Student: How does a helical binder grip a surface made mostly of β-strands, where greasy valines lie among polar side chains and backbone groups that could just as well bond with water? The target is a CGCGG family rSAM-modified RiPP protein from Natrinema.

Target sequence: MSETASDVEPVTRRDHEASWSANLEGPEHAANRELVVEQAKDAIDATATGFHVNLVTHGEHGRPESYLWEELEAAFEGVRLEYVDRCGCGGHVTRAHVGDD

The starting design is an 80-residue minibinder: PTKEELIRLLNEAIEELRREGSMSMVKLFDVMDQVENYVRKNYPNAKEITKRFWREFLKARKGGAEAIIRAFQDVIRFLQ

Predicted starting complex, target first:
């Protein structure tokens, strides 16, 4: 096994020219907070300016405002984050607006 | 998506909700993303429209499958 995420399918295999949702609440994500952060960055990188991606994260790591948002704001100057919803299963949804929308 | 594709997507989601009683969070959000993508392309007041649909959808999520079905049916009515 190479790096922790090397055998995991990427959260997306294409650039998204429209708003979309990324599933970051799989078993591999629950076990690995750094993977959640890495793939959230990949999802934002894959999202066209003017659109959003909903980052659906597992509740195991607590609220995304506490561990995820700082990392994303540090990595991307043009991203606006908003907390959208809490799943009854304990998950959370962060919407990342790429660009000024 | 095209209008016809979006209506098909909404109907498929409604049928899955009726049959299964639930859908995954990612699938439900994908449906609403497609609604937003369509409205942004086709309506000058898209922000107002999408804000309303998202608010009603998020409220409906707390009410269960039947409430979500009603929210999706309201979108279909708007599109027709």
């Amino acid at each position: 096994m190479s790096e922790t995420a090397s055998d995991v399918e990427p959260v997306t295999r294409r650039d998204h020219e429209a708003s979309w949702s990324a599933n970051l609440e799989g078993p591999e994500h629950a076990a690995n907070r750094e993977l959640v952060v890495e793939q959230a960055k990949d999802a934002i990188d894959a999202t066209a300016t003017g659109f959003h991606v909903n980052l659906v994260t597992h509740g195991e790591h607590g609220r995304p405002e506490s561990y995820l948002w700082e990392e994303l704001e540090a990595a991307f100057e043009g991203v606006r984050l908003e907390y959208v919803d809490r799943c009854g299963c304990g998950g959370h949804v962060t919407r990342a607006h790429v660009g000024d929308d | 998506p095209t209008k016809e594709e979006l209506i098909r997507l909404l109907n498929e989601a409604i049928e899955e909700l009726r049959r299964e009683g639930s859908m995954s969070m990612v699938k439900l959000f994908d449906v609403m993303d497609q609604v937003e993508n369509y409205v942004r392309k086709n309506y000058p007041n898209a922000k107002e429209i999408t804000k309303r649909f998202w608010r009603e959808f998020l409220k409906a999520r707390k009410g269960g499958a039947e409430a979500i079905i009603r929210a999706f049916q309201d979108v279909i009515r708007f599109l027709q």

Tutor: Nonpolar patches call for close packing, and polar groups need new partners for the water they lose. In the starting design, helix 2 sets Met25, Val26 and Phe29 against the target's valines, while Asp33, Asn37 and Arg40 form hydrogen bonds. Helix 3 contributes Lys47, Trp54, Leu58 and Arg61. Every structure and outcome here is computed, so "stronger" and "weaker" describe predictions and never measured affinities.

Student: With the starting design as the current lead, what happens in the first trial, E36A with R40K?

Tutor: Predicted affinity falls. Binder Glu36 only grazes target His52, but Arg40 hydrogen-bonds to the backbone of Gly50, lies against Phe51 and forms a salt bridge with Asp101. The variant has no reliable pose. Lysine keeps the charge but lacks arginine's flat guanidinium group, which may matter, though E36A could share the blame.

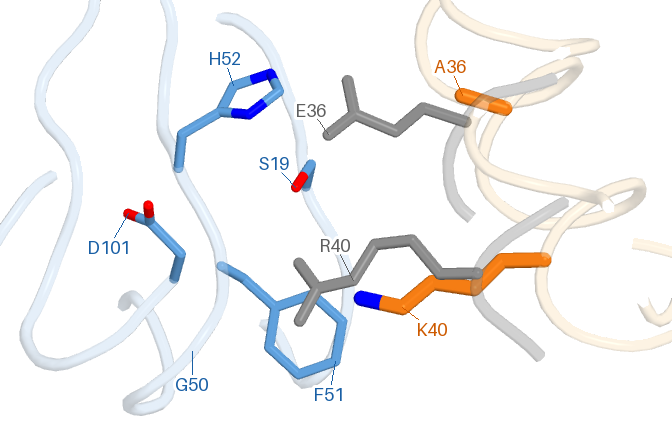
R40K and E36A near target Gly50, Phe51, His52 and Asp101, with old side chains gray, new ones orange and target residues blue. Throughout, dashed lines are the polar contacts of just the one model drawn; the text follows the consensus of the predictions, so the two can differ.

Student: What about V26D with L58A?

Tutor: The modelled interaction is about as strong as before, and the current lead stays. Binder Val26 packs against target Asn23 and Val56, and Leu58 against Val84 and Asp85. The variant sits differently, with Asp26 brushing Val11 and Asn23 and Ala58 resting on Cys89, so the tie says little about what the original arrangement tolerates.

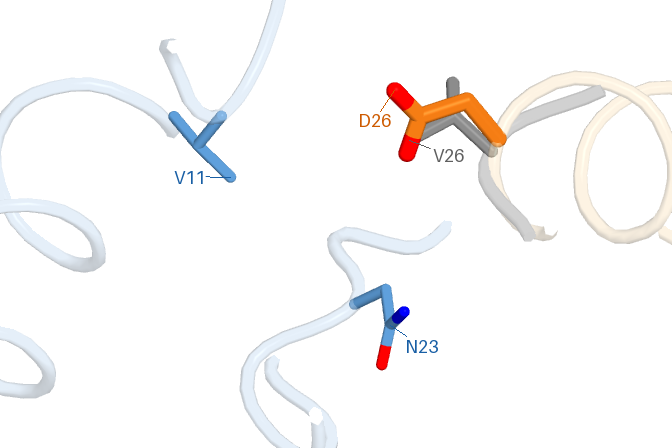
V26D near target Val11 and Asn23, with the old binder laid onto the new pose.

Student: How does N37F with R61K fare?

Tutor: This pair is expected to hurt. Binder Asn37 nestles against the target's loop residues Ala18 and Ser19, hydrogen-bonding to the Ser19 backbone, and Arg61 on helix 3 pairs with target Asp85. Phenylalanine's ring cannot supply that hydrogen bond, and lysine has a shorter reach. With no dependable pose for the variant, either could be responsible.

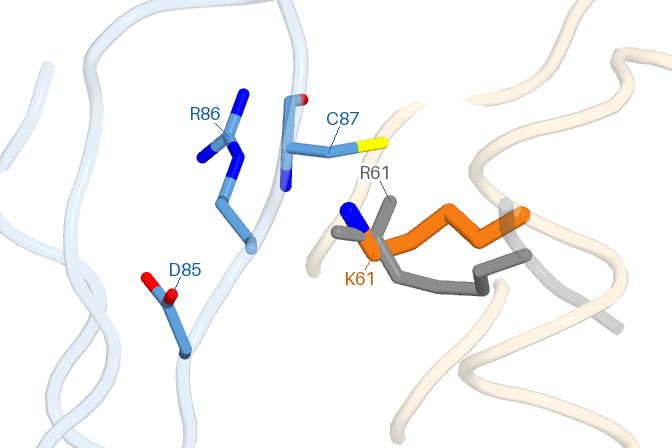
R61K beside target Asp85, Arg86 and Cys87.

Student: And N37H with R40S?

Tutor: The modelled interaction gets weaker, and the binder finds no convincing placement. Histidine can hydrogen-bond, but its ring may not suit asparagine's spot beside target Ser19. Serine is probably too short to replace Arg40 at target Gly50 and Phe51, and has no charge to offer Asp101.

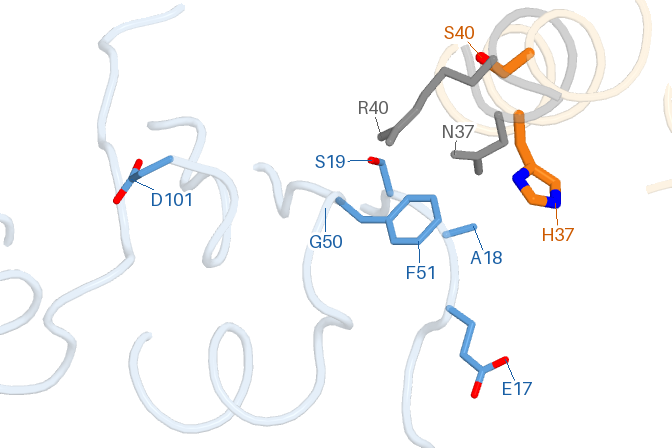
N37H and R40S near target Ala18, Ser19, Gly50, Phe51 and Asp101.

Student: What comes of F29H with D30S?

Tutor: Predicted affinity rises sharply, and this becomes the current lead. Binder Phe29 packs against target Asn54, Val84 and Val93. His29 keeps a ring against Val93, and also leans on Asp85 and hydrogen-bonds to it. A polar ring plausibly suits this border between grease and charge. Binder position 30 only skims target Ser21 as either residue, but the mutations arrive together, and losing a negative charge near an acidic target might help too.

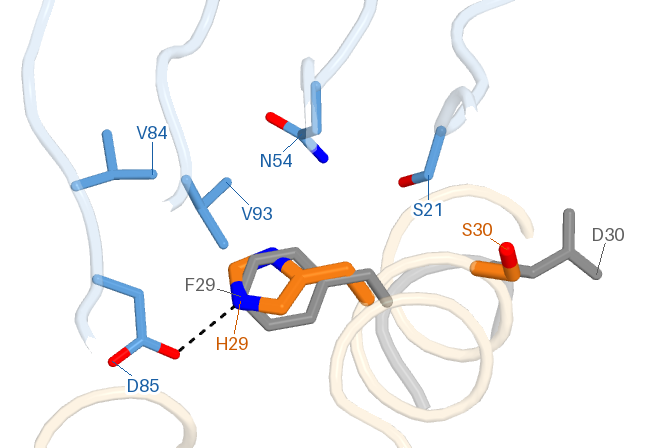
F29H and D30S among target Ser21, Asn54, Val84, Asp85 and Val93.

Student: Building on that, what does N37S with R40D do?

Tutor: It is far inferior by the score, with no trustworthy pose. In the current lead, binder Arg40 no longer pairs with target Asp101 but still holds Gly50 and Phe51. Aspartate is short, oppositely charged and unable to donate a hydrogen bond to a backbone carbonyl. Serine at 37 may also fall short of the target's Ser19 backbone.

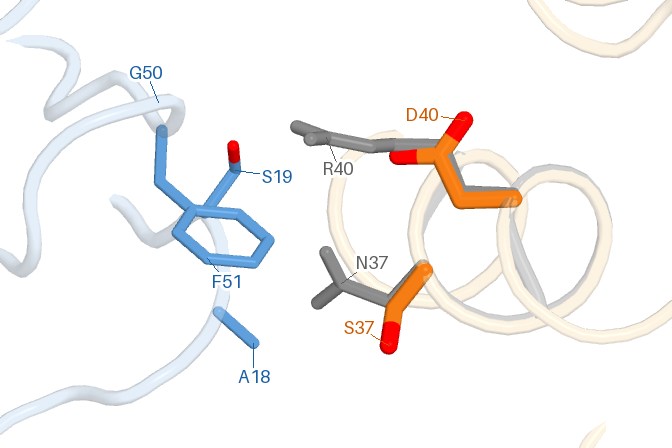
R40D and N37S near target Ala18, Ser19, Gly50 and Phe51.

Student: Where does S24P with W54M land?

Tutor: The modelled interaction gets stronger, so both mutations enter the current lead. Binder position 24, in a loop, has no steady target contact before or after. Binder Trp54 lies against target Arg95, whereas Met54 only brushes Val84 and Arg95. Meanwhile, binder Met25 trades contact with target Asp85 for Val56, a better match for a nonpolar side chain. Proline might stiffen the loop, or the smaller methionine might let the helices settle, but the contacts do not establish the cause.

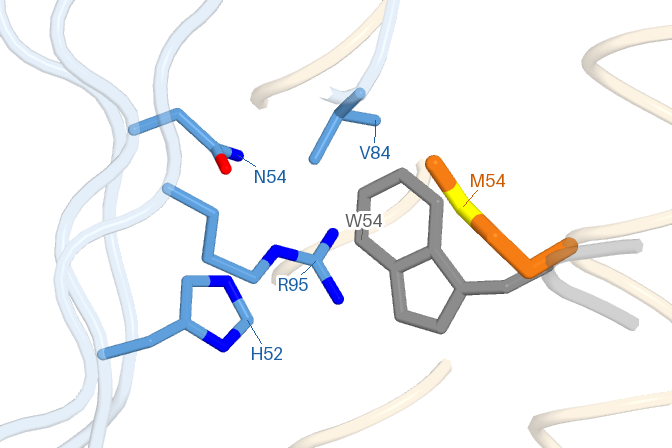
Binder mutation W54M near target His52, Asn54, Val84 and Arg95.

Student: What is the result of V26L with H29T?

Tutor: Predicted affinity drops steeply, and no pose is well defined. Binder Val26 fits against target Ser21, Asn23 and Val56, where leucine would bring extra length. Threonine is probably too short to imitate His29, which both bonds to target Asp85 and covers Val93. The trial cannot separate these effects.

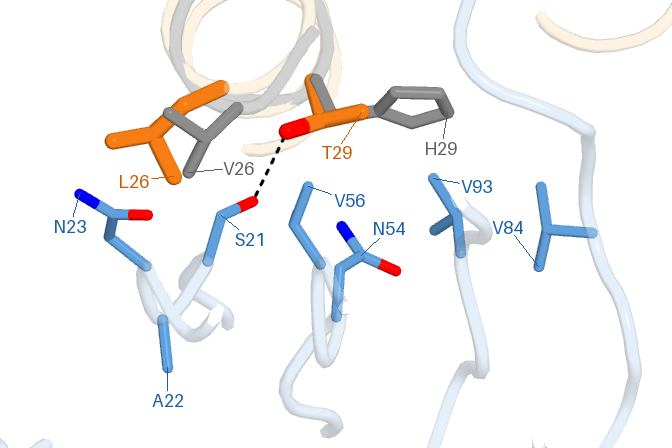
V26L and H29T among target Ser21, Asn23, Val56 and Val93.

Student: How about D33N with E36L?

Tutor: These are expected to hurt badly. Binder Asp33 packs against target Ser19 and Trp20 and hydrogen-bonds to Ser21, His52, Asn54 and the Ser21 backbone. Asparagine has nearly the same shape, but loses the charge and turns an acceptor into a donor, which could upset that network. Leucine also puts grease where Glu36 lightly touches target Ser19, His52 and Arg95. The variant's placement is too uncertain to show what gives way.

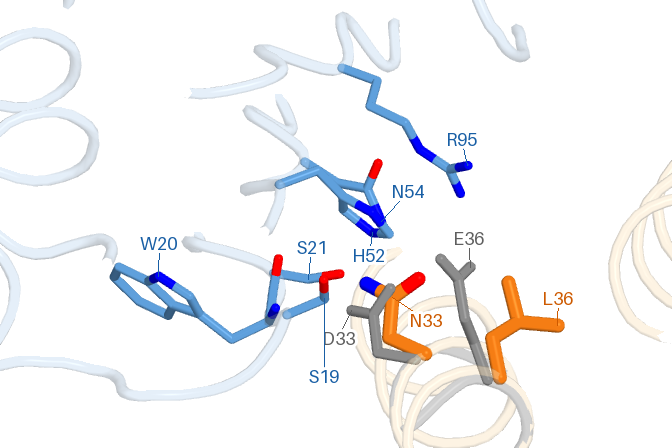
D33N and E36L near target Ser19, Ser21, His52, Asn54 and Arg95.

Student: What do M25Q and V26I do together?

Tutor: They weaken the modelled interaction. Binder Met25 spreads across target Val56, Cys87, Gly91 and Val93, while Gln25 keeps only Val93, suggesting that an amide suits this nonpolar patch poorly. Ile26 retains valine's contacts and adds target Ala22, yet the pair still loses. Elsewhere, binder Arg61 gives up the hydrogen bond it makes to the target's Arg86 backbone in the current lead.

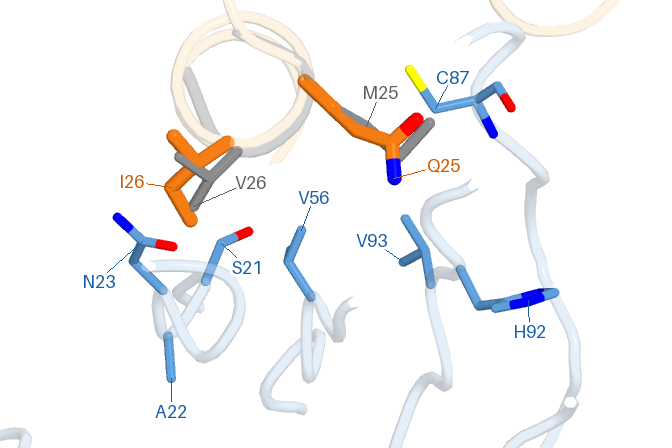
M25Q and V26I among target Ala22, Asn23, Val56, Cys87 and Val93.

Student: And M25L with E66R?

Tutor: This variant is superior by the score and takes over as the current lead. Binder Leu25 keeps methionine's packing on target Val56, Gly91 and Val93, though not Cys87. Being less flexible, it may pay less to settle there. Binder position 66, on helix 4, makes no lasting target contact as either residue, although a positive charge could favor the acidic target from a distance. Neither mutation can take the credit alone.

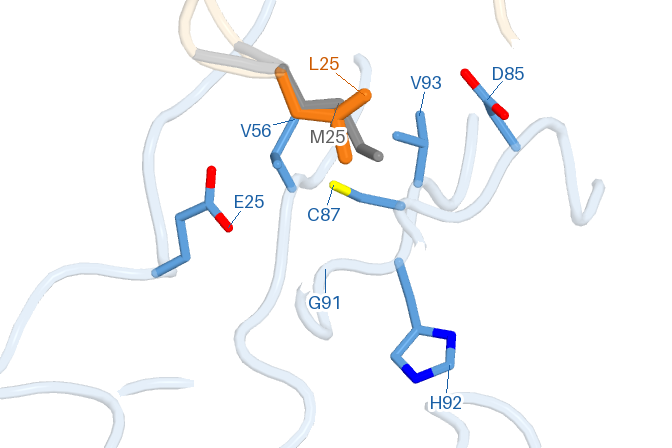
M25L beside target Val56, Cys87, Gly91 and Val93.

Student: What happens with V26Y and H29N?

Tutor: The modelled interaction gets much weaker. Binder Tyr26 still lies against target Asn23 and Val56 but loses valine's contact with Ser21. Asn29 keeps Val93 but neither touches nor bonds to Asp85. Polarity alone may therefore be insufficient at 29, though tyrosine's bulk could also be at fault.

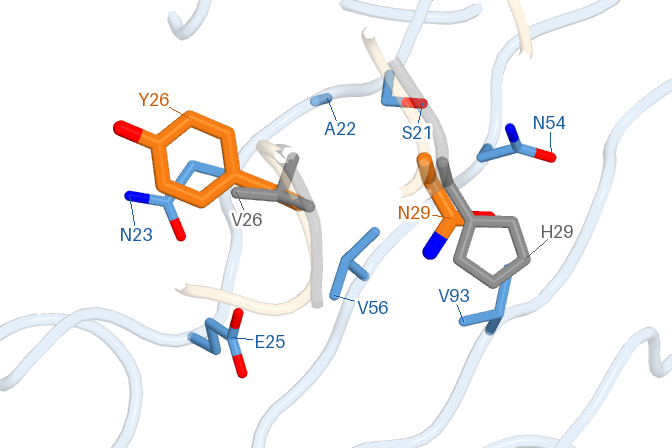
V26Y and H29N among target Ser21, Asn23, Val56 and Val93.

Student: How does N37K with R40Q compare?

Tutor: Predicted affinity falls a long way, leaving no credible pose. Both new side chains can donate hydrogen bonds, but lysine is longer than binder Asn37 and glutamine is shorter than Arg40. Meeting the target backbone at Ser19 and Gly50 probably depends on reach and geometry as well.

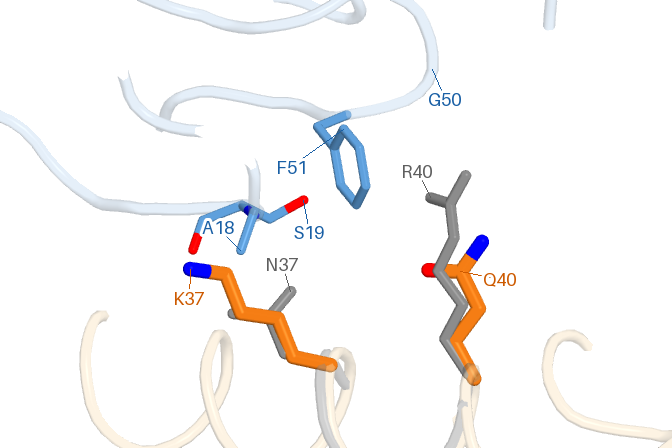
N37K and R40Q near target Ala18, Ser19, Gly50 and Phe51.

Student: What about D33N with R61S?

Tutor: A large loss is predicted, and the pose is unresolved. The amide at binder position 33 again alters the partner for target Ser21, His52 and Asn54. Serine, for its part, cannot reproduce Arg61's salt bridge with target Asp85 and is unlikely to reach the Arg86 backbone. Separate polar anchors may be failing at once.

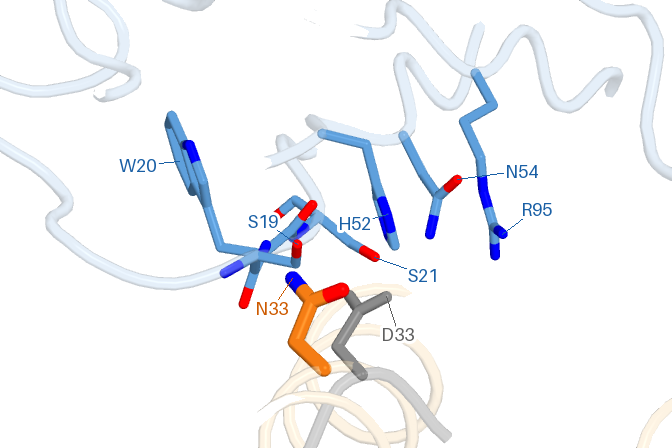
D33N beside target Ser19, Trp20, Ser21, His52 and Asn54.

Student: And D33E with R40Y?

Tutor: By the score, this is greatly inferior, and it lacks a reliable pose. Glutamate preserves binder Asp33's charge, but its extra methylene may push the carboxylate out of register with target Ser21, His52 and Asn54. Tyrosine could in principle pack against target Phe51, yet may miss Arg40's bond to Gly50. With both changed, glutamate is not judged on its own.

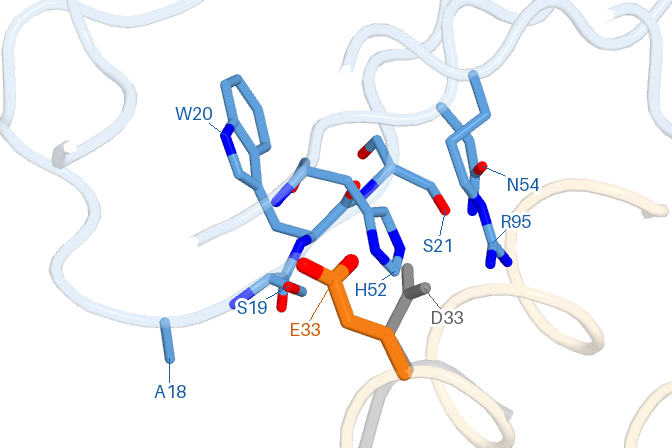
D33E beside target Ser19, Ser21, His52 and Asn54.

Student: What does L25F with D33N give?

Tutor: A much weaker modelled interaction, with no settled placement. Phenylalanine might crowd the patch that binder Leu25 covers at target Val56, Gly91 and Val93. However, D33N accompanies a large predicted loss with every partner tried, so disruption around target Ser21 could explain this without any fault in the ring.

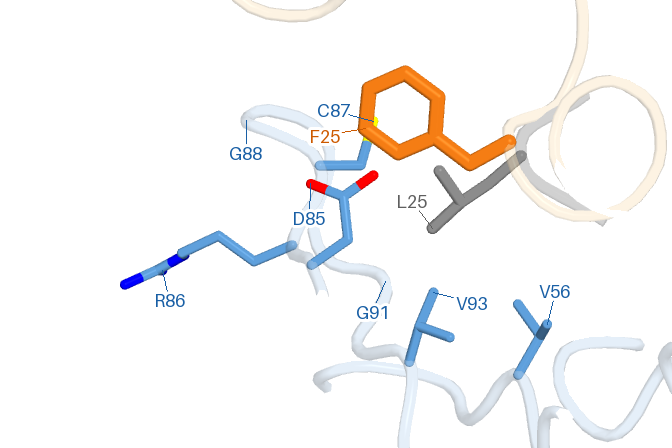
L25F near target Val56, Cys87, Gly91 and Val93.

Student: Which design comes out best overall?

Tutor: The one carrying S24P, M25L, F29H, D30S, W54M and E66R. Its predicted affinity is far above the start's, and its interface is modelled with confidence.

Final sequence: PTKEELIRLLNEAIEELRREGSMPLVKLHSVMDQVENYVRKNYPNAKEITKRFMREFLKARKGGARAIIRAFQDVIRFLQ

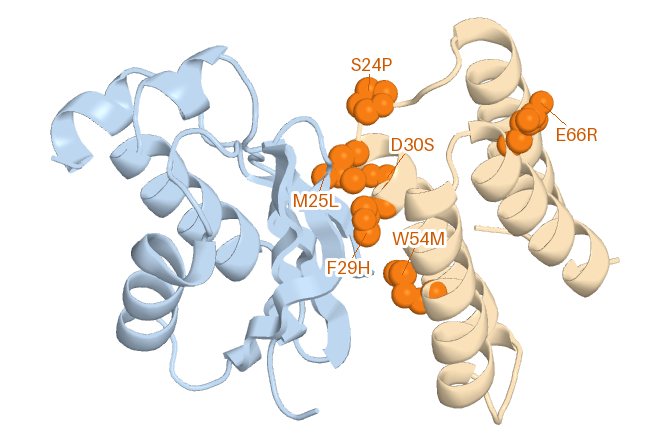
The final complex, with the target pale blue, the binder pale orange and side chains that differ from the start as orange spheres.

Student: So what does this target want from a binder?

Tutor: The predictions favor a helix that is nonpolar at one end of its contact face and precisely polar along the rest. Binder position 25 suits a medium-sized hydrophobe, such as leucine, over target Val56, Gly91 and Val93, with compact Val26 beside it. His29 joins packing on target Val93 to a hydrogen bond with Asp85.

Further along, the predictions favor Asp33's short carboxylate for target Ser21, His52 and Asn54, and Asn37 and Arg40 for the target backbone at Ser19 and Gly50. Binder Glu36 forms a salt bridge with target Arg95 in the final model. From helix 3, Leu58 packs on target Val84 and Asp85, and Arg61 engages Asp85 and the Arg86 backbone.

Since every mutation comes paired, the cautions for individual positions are inferences. The predictions favor avoiding a polar amide at binder position 25, larger side chains at 26, small polar substitutes for His29, and replacements for Asp33, Asn37, Arg40 or Arg61, even ones that look conservative.